# Side-chain choices in a minibinder for ribosomal protein S18 alanine N-acetyltransferase

The target is ribosomal protein S18 alanine N-acetyltransferase from Rhodospirillales: MMIELIPASLVHAPLLSGMHGICFADRWSTEAMVELLEMPGAEGLLAVDGNSLTPSTVPPGPAGMVLWRVAGDEAEILTIAVLPPWRRSGLGQRLLEAAARASRAKGAVVMFLEVADDNLGAQALYLANGFAKVGLRKGYYADKDAIVMRRDF

The starting design is a 94-residue minibinder: SNEELREEAKDDLKQLMRDGGKDKEALKELKEVVKKVSGGNEEDLEDFEDLEEDLEEAKSESEAFRNVIFFARKMSERHPNLLGFLFPTFATVV

The predicted pose of the binder on its target:
């Protein structure tokens, strides 16, 4: 399989929404994706396996995405999603490092993210990539807290 | 009117995200929307007061942005028919 990372843009908003809906019950609408991509400092990458851009739970197709934002000298991950057939193959780390590299190129010296306290797989990815817990947000609906994590560049 | 409240809330939230929470007029407008949506609900008003405090204490635009997103999600979950999901907070699966 050959997976390429390509820039996400406004034309991809329906695709990003579809991929997000495969991964999460709390699907971001196409409109929400457009609004996030239009925010100052927002950027995204798509991971594509083969030549299909139709969301799918079987290869080939879009394999994953990362959206992030740079504001001043800080960056933050908005979402990372790897679709099920491509999970646990290093793609999540590849997306995270690409977002980090792009953020550093724009002058970021630190990256933040928030992750559900029961999402042990994502937490393990972030810990392995230089993130450390620095806070907690209580009061998530669906009875979960969010862990705030930070990586200094 | 409900659609007007939703659009006003969305515009106010977007402005706050863009300027790191510095637009006092957007905050004032959003507070009025929260009052109308809440019908006196103490949790909604407490969450807005927490947002105001968090924005005043935020040390960066990125921190302010995250606080606005968190507030928007809490309001959307509590009032799904009126506000819907404006901006769900961070999500990861790998």
């Amino acid at each position: 399989m050959m997976i390429e990372l390509i820039p996400a843009s406004l034309v991809h908003a329906p695709l990003l929404s579809g991929m997000h809906g495969i991964c999460f019950a709390d699907r971001w609408s196409t409109e929400a994706m457009v609004e996030l991509l239009e925010m100052p400092g927002a950027e995204g990458l798509l991971a594509v396996d083969g030549n299909s851009l139709t969301p799918s739970t079987v290869p080939p197709g879009p394999a994953g995405m990362v959206l992030w934002r740079v504001a001043g000298d800080e960056a933050e991950i908005l979402t990372i999603a790897v679709l099920p057939p491509w999970r646990r193959s290093g793609l999540g780390q590849r997306l995270l490092e690409a977002a980090a590299r792009a953020s550093r190129a724009k002058g970021a010296v630190v990256m933040f993210l928030e992750v559900a306290d029961d999402n042990l797989g994502a937490q393990a990815l972030y810990l392995a990539n230089g993130f450390a817990k620095v806070g907690l947000r209580k009061g998530y609906y669906a009875d979960k807290d969010a862990i705030v994590m930070r990586r200094d560049f | 009117s409900n659609e007007e409240l939703r659009e006003e809330a969305k515009d106010d939230l977007k402005q706050l995200m863009r300027d790191g929470g510095k637009d006092k007029e957007a905050l004032k407008e959003l507070k009025e929307v929260v009052k109308k949506v809440s019908g006196g609900n103490e949790e909604d008003l407490e969450d807005f007061e927490d947002l105001e405090e968090d924005l005043e204490e935020a040390k960066s635009e990125s921190e302010a942005f995250r606080n606005v997103i968190f507030f928007a999600r809490k309001m959307s979950e509590r009032h799904p028919n009126l506000l819907g999901f404006l901006f769900p907070t961070f999500a990861t699966v790998v």

The binder's fourth helix lies across a charged stretch of the target's sheet, including R69, E74, E76 and R137, and runs beside the target loop from K138 to A142. A binder loop then passes target D26 and W28 and leads into a short terminal strand, which pairs with the target backbone from L78 to V82. The binder's first helix sits near target E35 and M39.

All structures and binding effects described here are predicted by computation, and none has been measured. Each round mutates the best design so far, called the reference, and is compared with it. Target residues are labelled as such; all others belong to the binder.

## Helix 4 and the charged sheet

Round 1, K14H+R66H, is computed to be unfavorable. In the reference, K14 on helix 1 only grazes target E35 and M39, whereas R66 forms a salt bridge with target E76 and rests against target F112. Histidine is shorter than arginine and mostly uncharged, so losing that bridge is a plausible cause. However, the variant has no reliable bound structure, and the two mutations are not separated here.

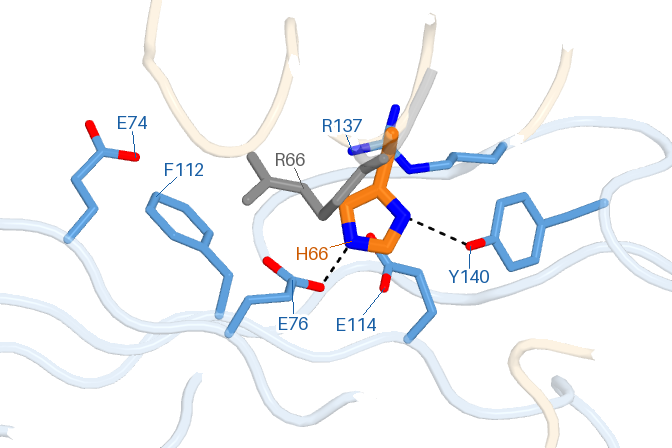
R66H near target E74, E76 and F112, with the old side chain in gray, the new one in orange and target residues in blue. Dashes in these pictures mark polar contacts in a single prediction; the text goes by what most predictions agree on, which may be fewer bonds.

In round 2, F70Y+F85Q is computed to be favorable and becomes the reference. Tyrosine keeps the ring that lies against target R137 and Y140, and its hydroxyl allows a hydrogen bond to the backbone of target K138. In the binder loop, F85 had pressed a hydrophobic ring against acidic target D26, while the polar Q85 only brushes that area. Either change could help, and the pair prevails despite losing the salt bridge from R73 to target D26.

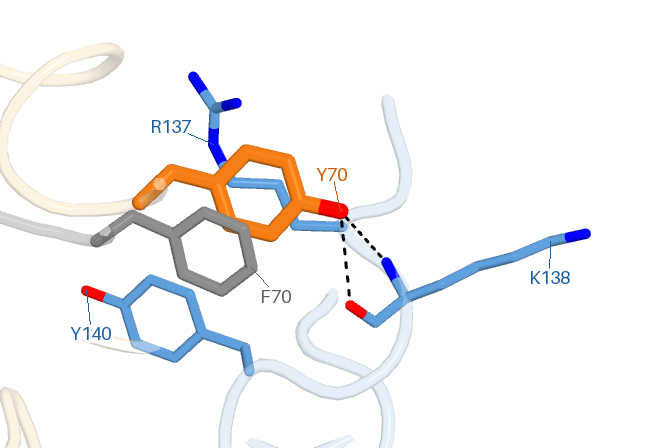
F70Y beside target R137, K138 and Y140.

## The terminal strand and position 70

Round 3 tries V93N, which is computed to be neutral and is not kept. Valine makes nonpolar contact with target C23, F24, A81 and R87. Asparagine still touches target F24 and preserves the backbone pairing with target I80 and V82, while adding hydrogen bonds to target R87 and the backbone of target C23. The polar gains appear roughly to repay the lost packing.

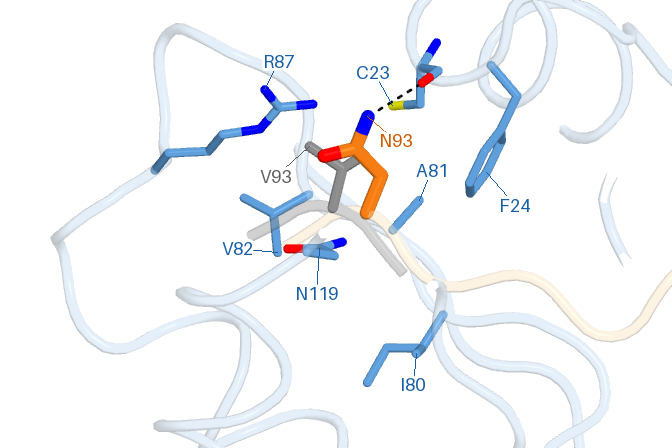
V93N among target C23, F24, V82 and R87.

The computed effect of T92E+V93D, in round 4, is unfavorable. T92 fits against target A122 and Y126 and hydrogen-bonds with target N119 and Y126, but glutamate makes only glancing contact there. D93 loses valine's packing and the backbone bond to target I80, and forms no salt bridge with nearby target R87. Carboxylates are costly to remove from water, which may explain why this pair loosens the strand.

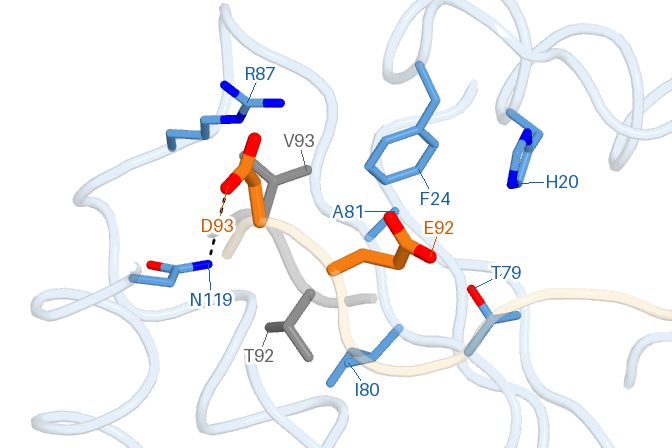
T92E and V93D near target F24, I80, R87 and N119.

Round 5 combines E61D+Y70P+F87Q and is computed to be strongly unfavorable. No dependable complex emerges. In the reference, E61 only skims target R69 and A71, as F87 does target W28, while Y70 is well seated against target R137 and Y140. Proline is the leading suspect, since it removes both ring and hydroxyl and tends to break a helix, but its effect is not isolated.

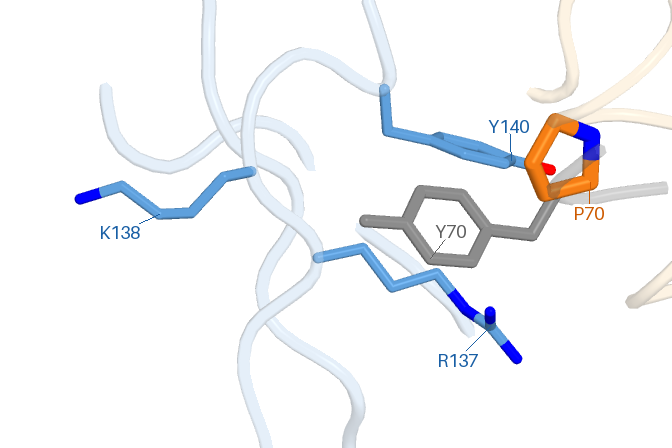
Y70P beside target R137, K138 and Y140.

Y70E+A91Q+T92H, in round 6, is computed to be unfavorable. E70 gains a salt bridge with target R137 but gives up the aromatic packing and the bond to target K138. Q91 keeps alanine's contacts without adding any. H92 retains hydrogen bonds with target N119 and Y126 and reaches target I80, E114 and V115, while leaving target A122. New contacts need not make a better design: the missing ring or the extra bulk on the strand may outweigh them.

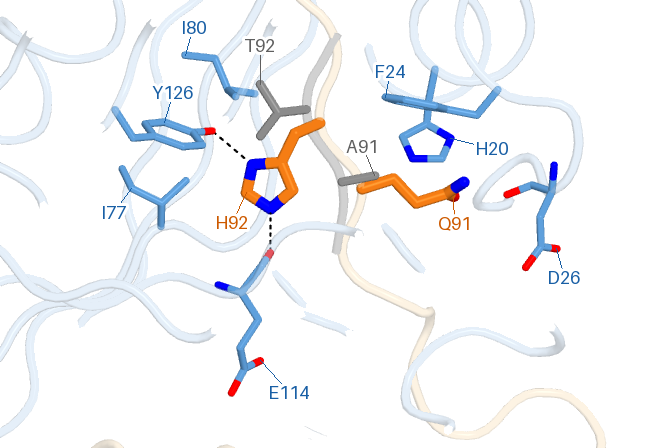
A91Q and T92H with target F24, I80, E114 and Y126.

## The helices and the loops they face

Round 7 makes the single mutation E77N, computed to be favorable and carried forward. On helix 4, E77 simply leans on target A142. Asparagine keeps that contact and hydrogen-bonds to the backbone of target G139 and Y140. An amide can donate hydrogen bonds where a carboxylate only accepts them, so it probably suits this loop's exposed backbone better.

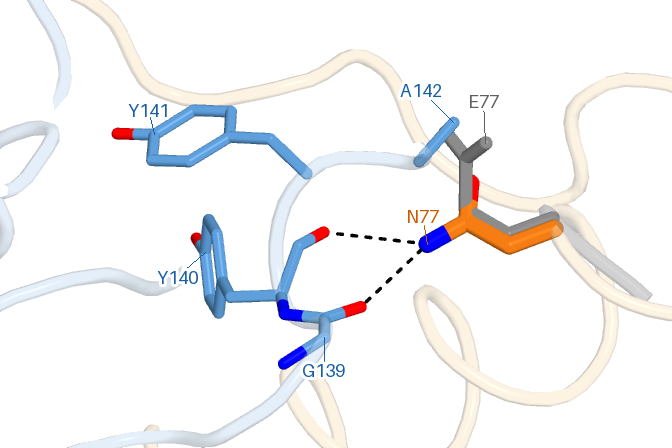
E77N against the target loop from G139 to A142.

For R18I, in round 8, the computed effect is neutral, and the reference stands. R18 on helix 1 hardly reaches target E38 and P40, while isoleucine settles against target P40. A small hydrophobic contact at the rim seems to add little.

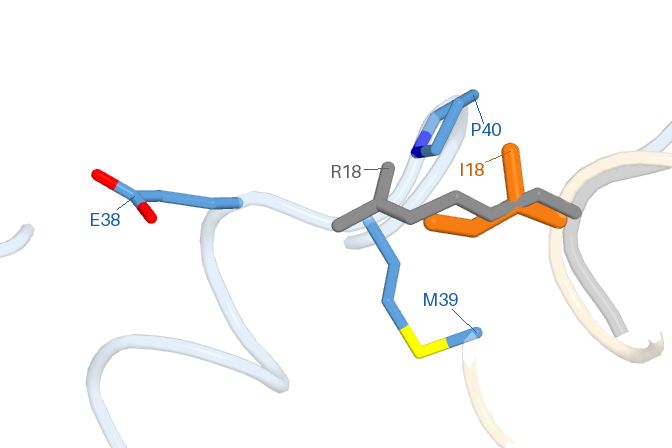
R18I near target E38, M39 and P40.

Round 9, S62R+R66E, is computed to be unfavorable. S62 merely touches target E74, whereas R62 forms a salt bridge with it and extends to target E76 and F112. Meanwhile, position 66 trades its bridges with target E74 and E76 for a negative charge close to target E76 and E114. The arginine one helical turn away apparently cannot make up for an acid placed among acids.

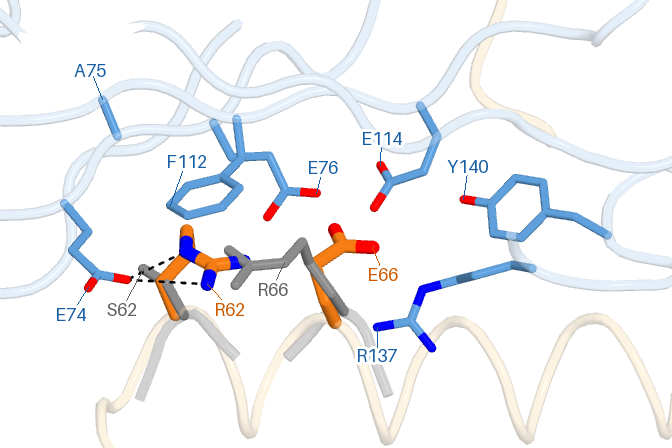
S62R and R66E facing target E74, E76, F112 and E114.

In round 10, V33L+R73H+N77R is computed to be unfavorable. Position 33 on helix 2 makes no lasting target contact with either side chain. H73 still lies against target Y140, and R77 still bonds to the backbone of target G139, but both positions lose their hydrogen bonds to the backbone of target Y140. That loss may matter, although an effect of L33 within the binder cannot be excluded.

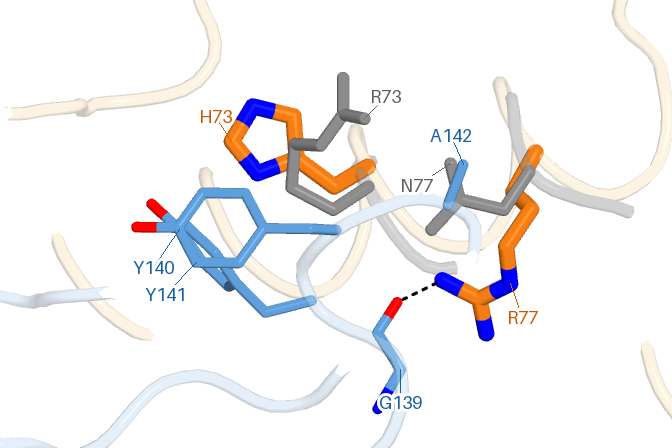
R73H and N77R along target G139, Y140, Y141 and A142.

Round 11 introduces N77W+Q85R+V93W, and the computed result is strongly unfavorable. The variant cannot be placed on the target with confidence. The mutations replace the N77 amide that holds the target loop, the Q85 amide that now bonds to target D26, and the compact V93 beside target C23 and F24. Tryptophan may be too large at either of its sites, but no single mutation can be blamed.

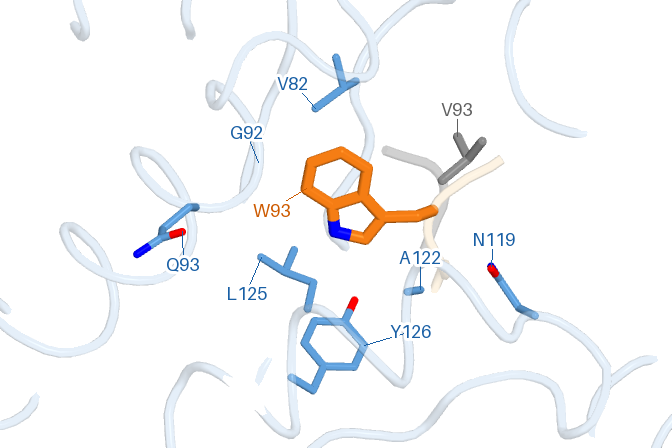
V93W with target V82, N119, A122, L125 and Y126.

R66Q+Q85Y is computed to be strongly unfavorable in round 12. Glutamine is fairly long and polar, but lacks the charge with which R66 pairs with target E74 and E76. Tyrosine puts a ring back where Q85 bonds to target D26. Without a trustworthy bound structure, both remain possible causes.

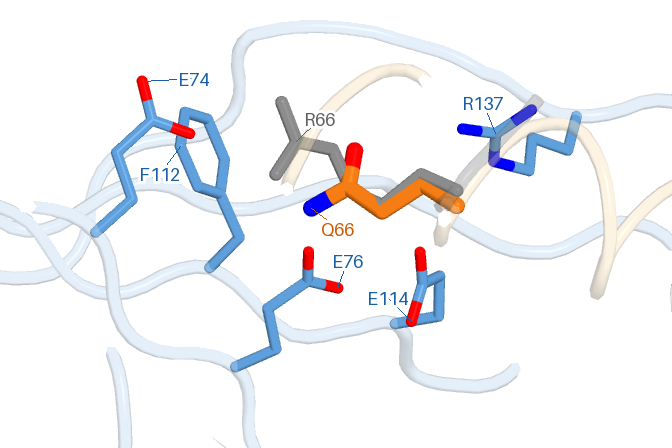
R66Q near target E74, E76, F112 and E114.

Round 13 tests R66H alone, and it is computed to be strongly unfavorable. This one substitution is enough to leave the binder with no well-defined position on the target. The likely reason is that arginine supplies both reach and charge, lying along target F112 while pairing with target E74 and E76. That also supports suspecting position 66 in rounds 1, 9 and 12.

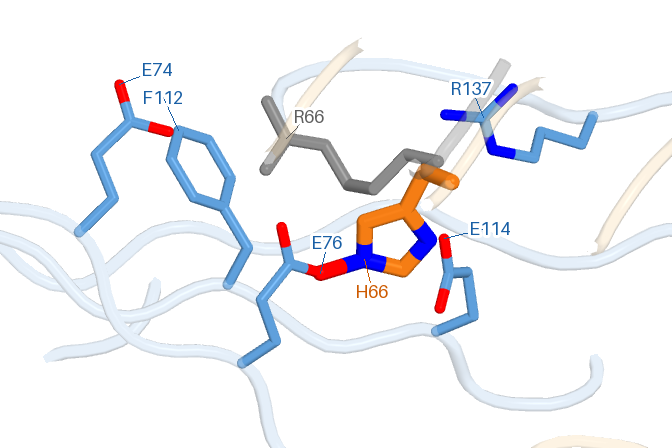
R66H facing target E74, E76, F112 and R137.

## Around target E76, Y140 and F24

Round 14 brings I69K+F90P+V93N, which is computed to be favorable, and all three mutations enter the reference. K69 keeps isoleucine's contact with target Y140 and adds salt bridges with target E76 and E114, while R66 lets go of target E76. Lysine's hydrocarbon stem and charged tip suit such a mix of aromatic and acidic neighbors.

P90 exchanges phenylalanine's contacts with target W28 and L78 for one with target Y140, keeps the backbone bond to target Y141, and may stiffen the binder loop. N93 again bonds to target C23 and R87. Because V93N alone is neutral in round 3, the gain more likely comes from K69, P90 or the combination.

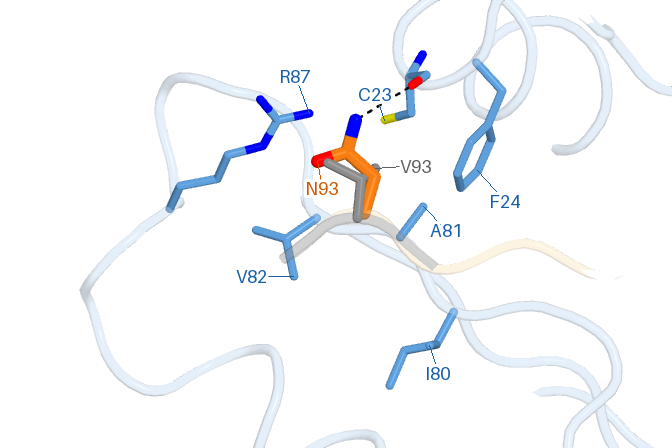
V93N beside target C23, F24, I80 and R87.

In round 15, A91I is computed to be unfavorable. Alanine touches target F24 while its backbone bonds to target T79 and I80. Isoleucine spreads onto target C23 and A81, but a backbone bond to target A81 replaces the one to target T79. N93 also loses contact with target F24, and T89 loses its bond to target W28. The branched side chain seems to shift the strand at its neighbors' expense.

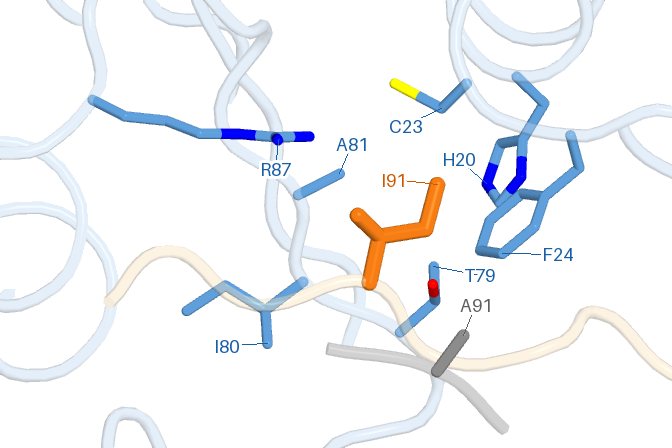
A91I among target C23, F24, T79 and A81.

The computed outcome of round 16, F65Y, is unfavorable. Both rings sit against target M39, R69, E76 and L78, and the hydroxyl gains no hydrogen bond to the target. Elsewhere, P88 loses touch with target L36. The contacts explain little here, though partly burying an unpaired hydroxyl could carry a cost.

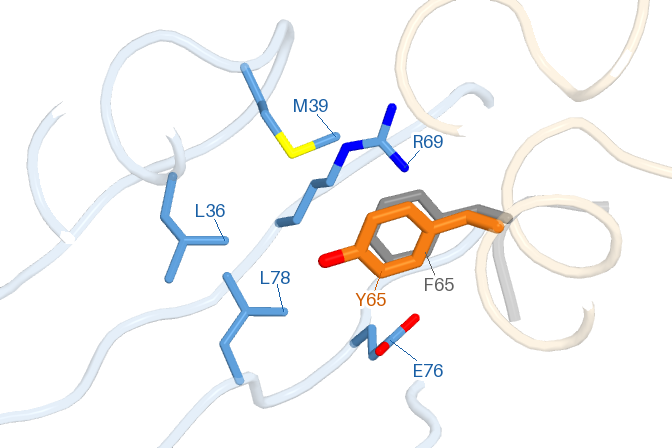
F65Y against target M39, R69, E76 and L78.

Round 17, R73N, is computed to be favorable and gives a new reference. Asparagine stays against target Y140 but lacks arginine's hydrogen bond to that residue's backbone, so its own contacts do not explain the gain. New packing appears between Y70 and target K138, T89 and target Y140, and P90 and target E114. Perhaps the compact side chain lets its neighbors settle. Histidine, also shorter than arginine, comes with other mutations in round 10 and offers no clean comparison.

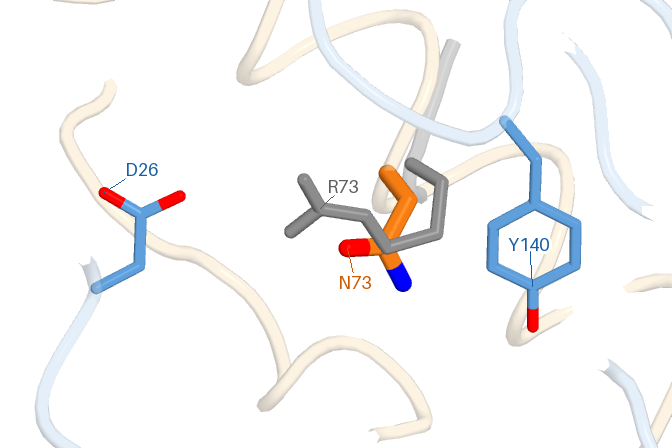
R73N near target D26 and Y140.

K74S+A91T, in round 18, is computed to be strongly unfavorable. K74 lightly touches target K138 and G139; serine has no persistent contact, and Y70 stops packing against target K138. T91 preserves alanine's contacts and even adds hydrogen bonds to target H20 and T79. These changes do not account for so large a drop. Threonine branches near the backbone as isoleucine does, hinting at crowding, but K74S may contribute too.

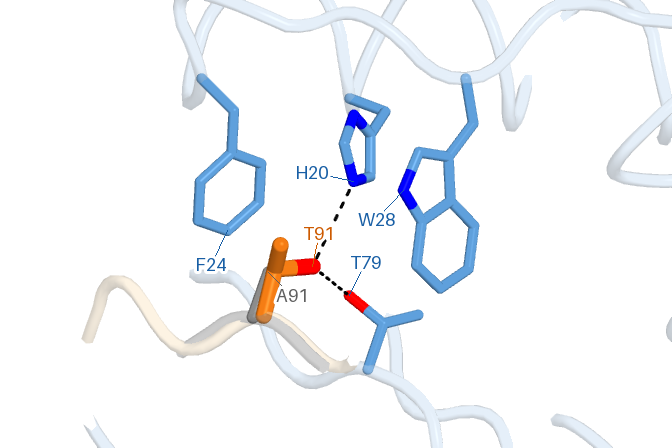
A91T with target H20, F24, W28 and T79.

## The interface as a whole

The best design is the reference from round 17, carrying I69K+F70Y+R73N+E77N+F85Q+F90P+V93N. It is computed to be far more favorable than the start, and its interface is predicted with confidence.

Its sequence is: SNEELREEAKDDLKQLMRDGGKDKEALKELKEVVKKVSGGNEEDLEDFEDLEEDLEEAKSESEAFRNVKYFANKMSNRHPNLLGQLFPTPATNV

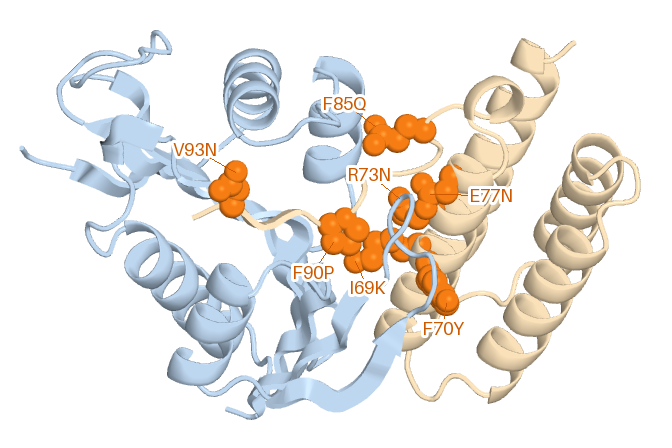
The final complex, with the target in pale blue, the binder in pale orange and side chains that differ from the start as orange spheres.

On helix 4, the predictions favor long, positive side chains facing the acidic patch of target E74, E76 and E114. Arginine at 66 has the clearest support, while lysine at 69 is supported as part of a combination. Phenylalanine is preferred to tyrosine at 65. Along the target loop from K138 to A142, the favored residues are tyrosine at 70 and asparagine at 77, both bonding to the target backbone, with a compact asparagine at 73.

In the binder loop, Q85 and P90 belong to favorable combinations, though neither is tested alone. On the terminal strand, the predictions favor undisturbed backbone pairing, with a small alanine at 91, threonine at 92 and either valine or asparagine at 93. They argue against removing or reversing the charge at 66 and against branched side chains at 91. On the weaker evidence of combined mutations, they also discourage proline within helix 4, acids at 92 and 93, and bulky residues at 77 or on the strand.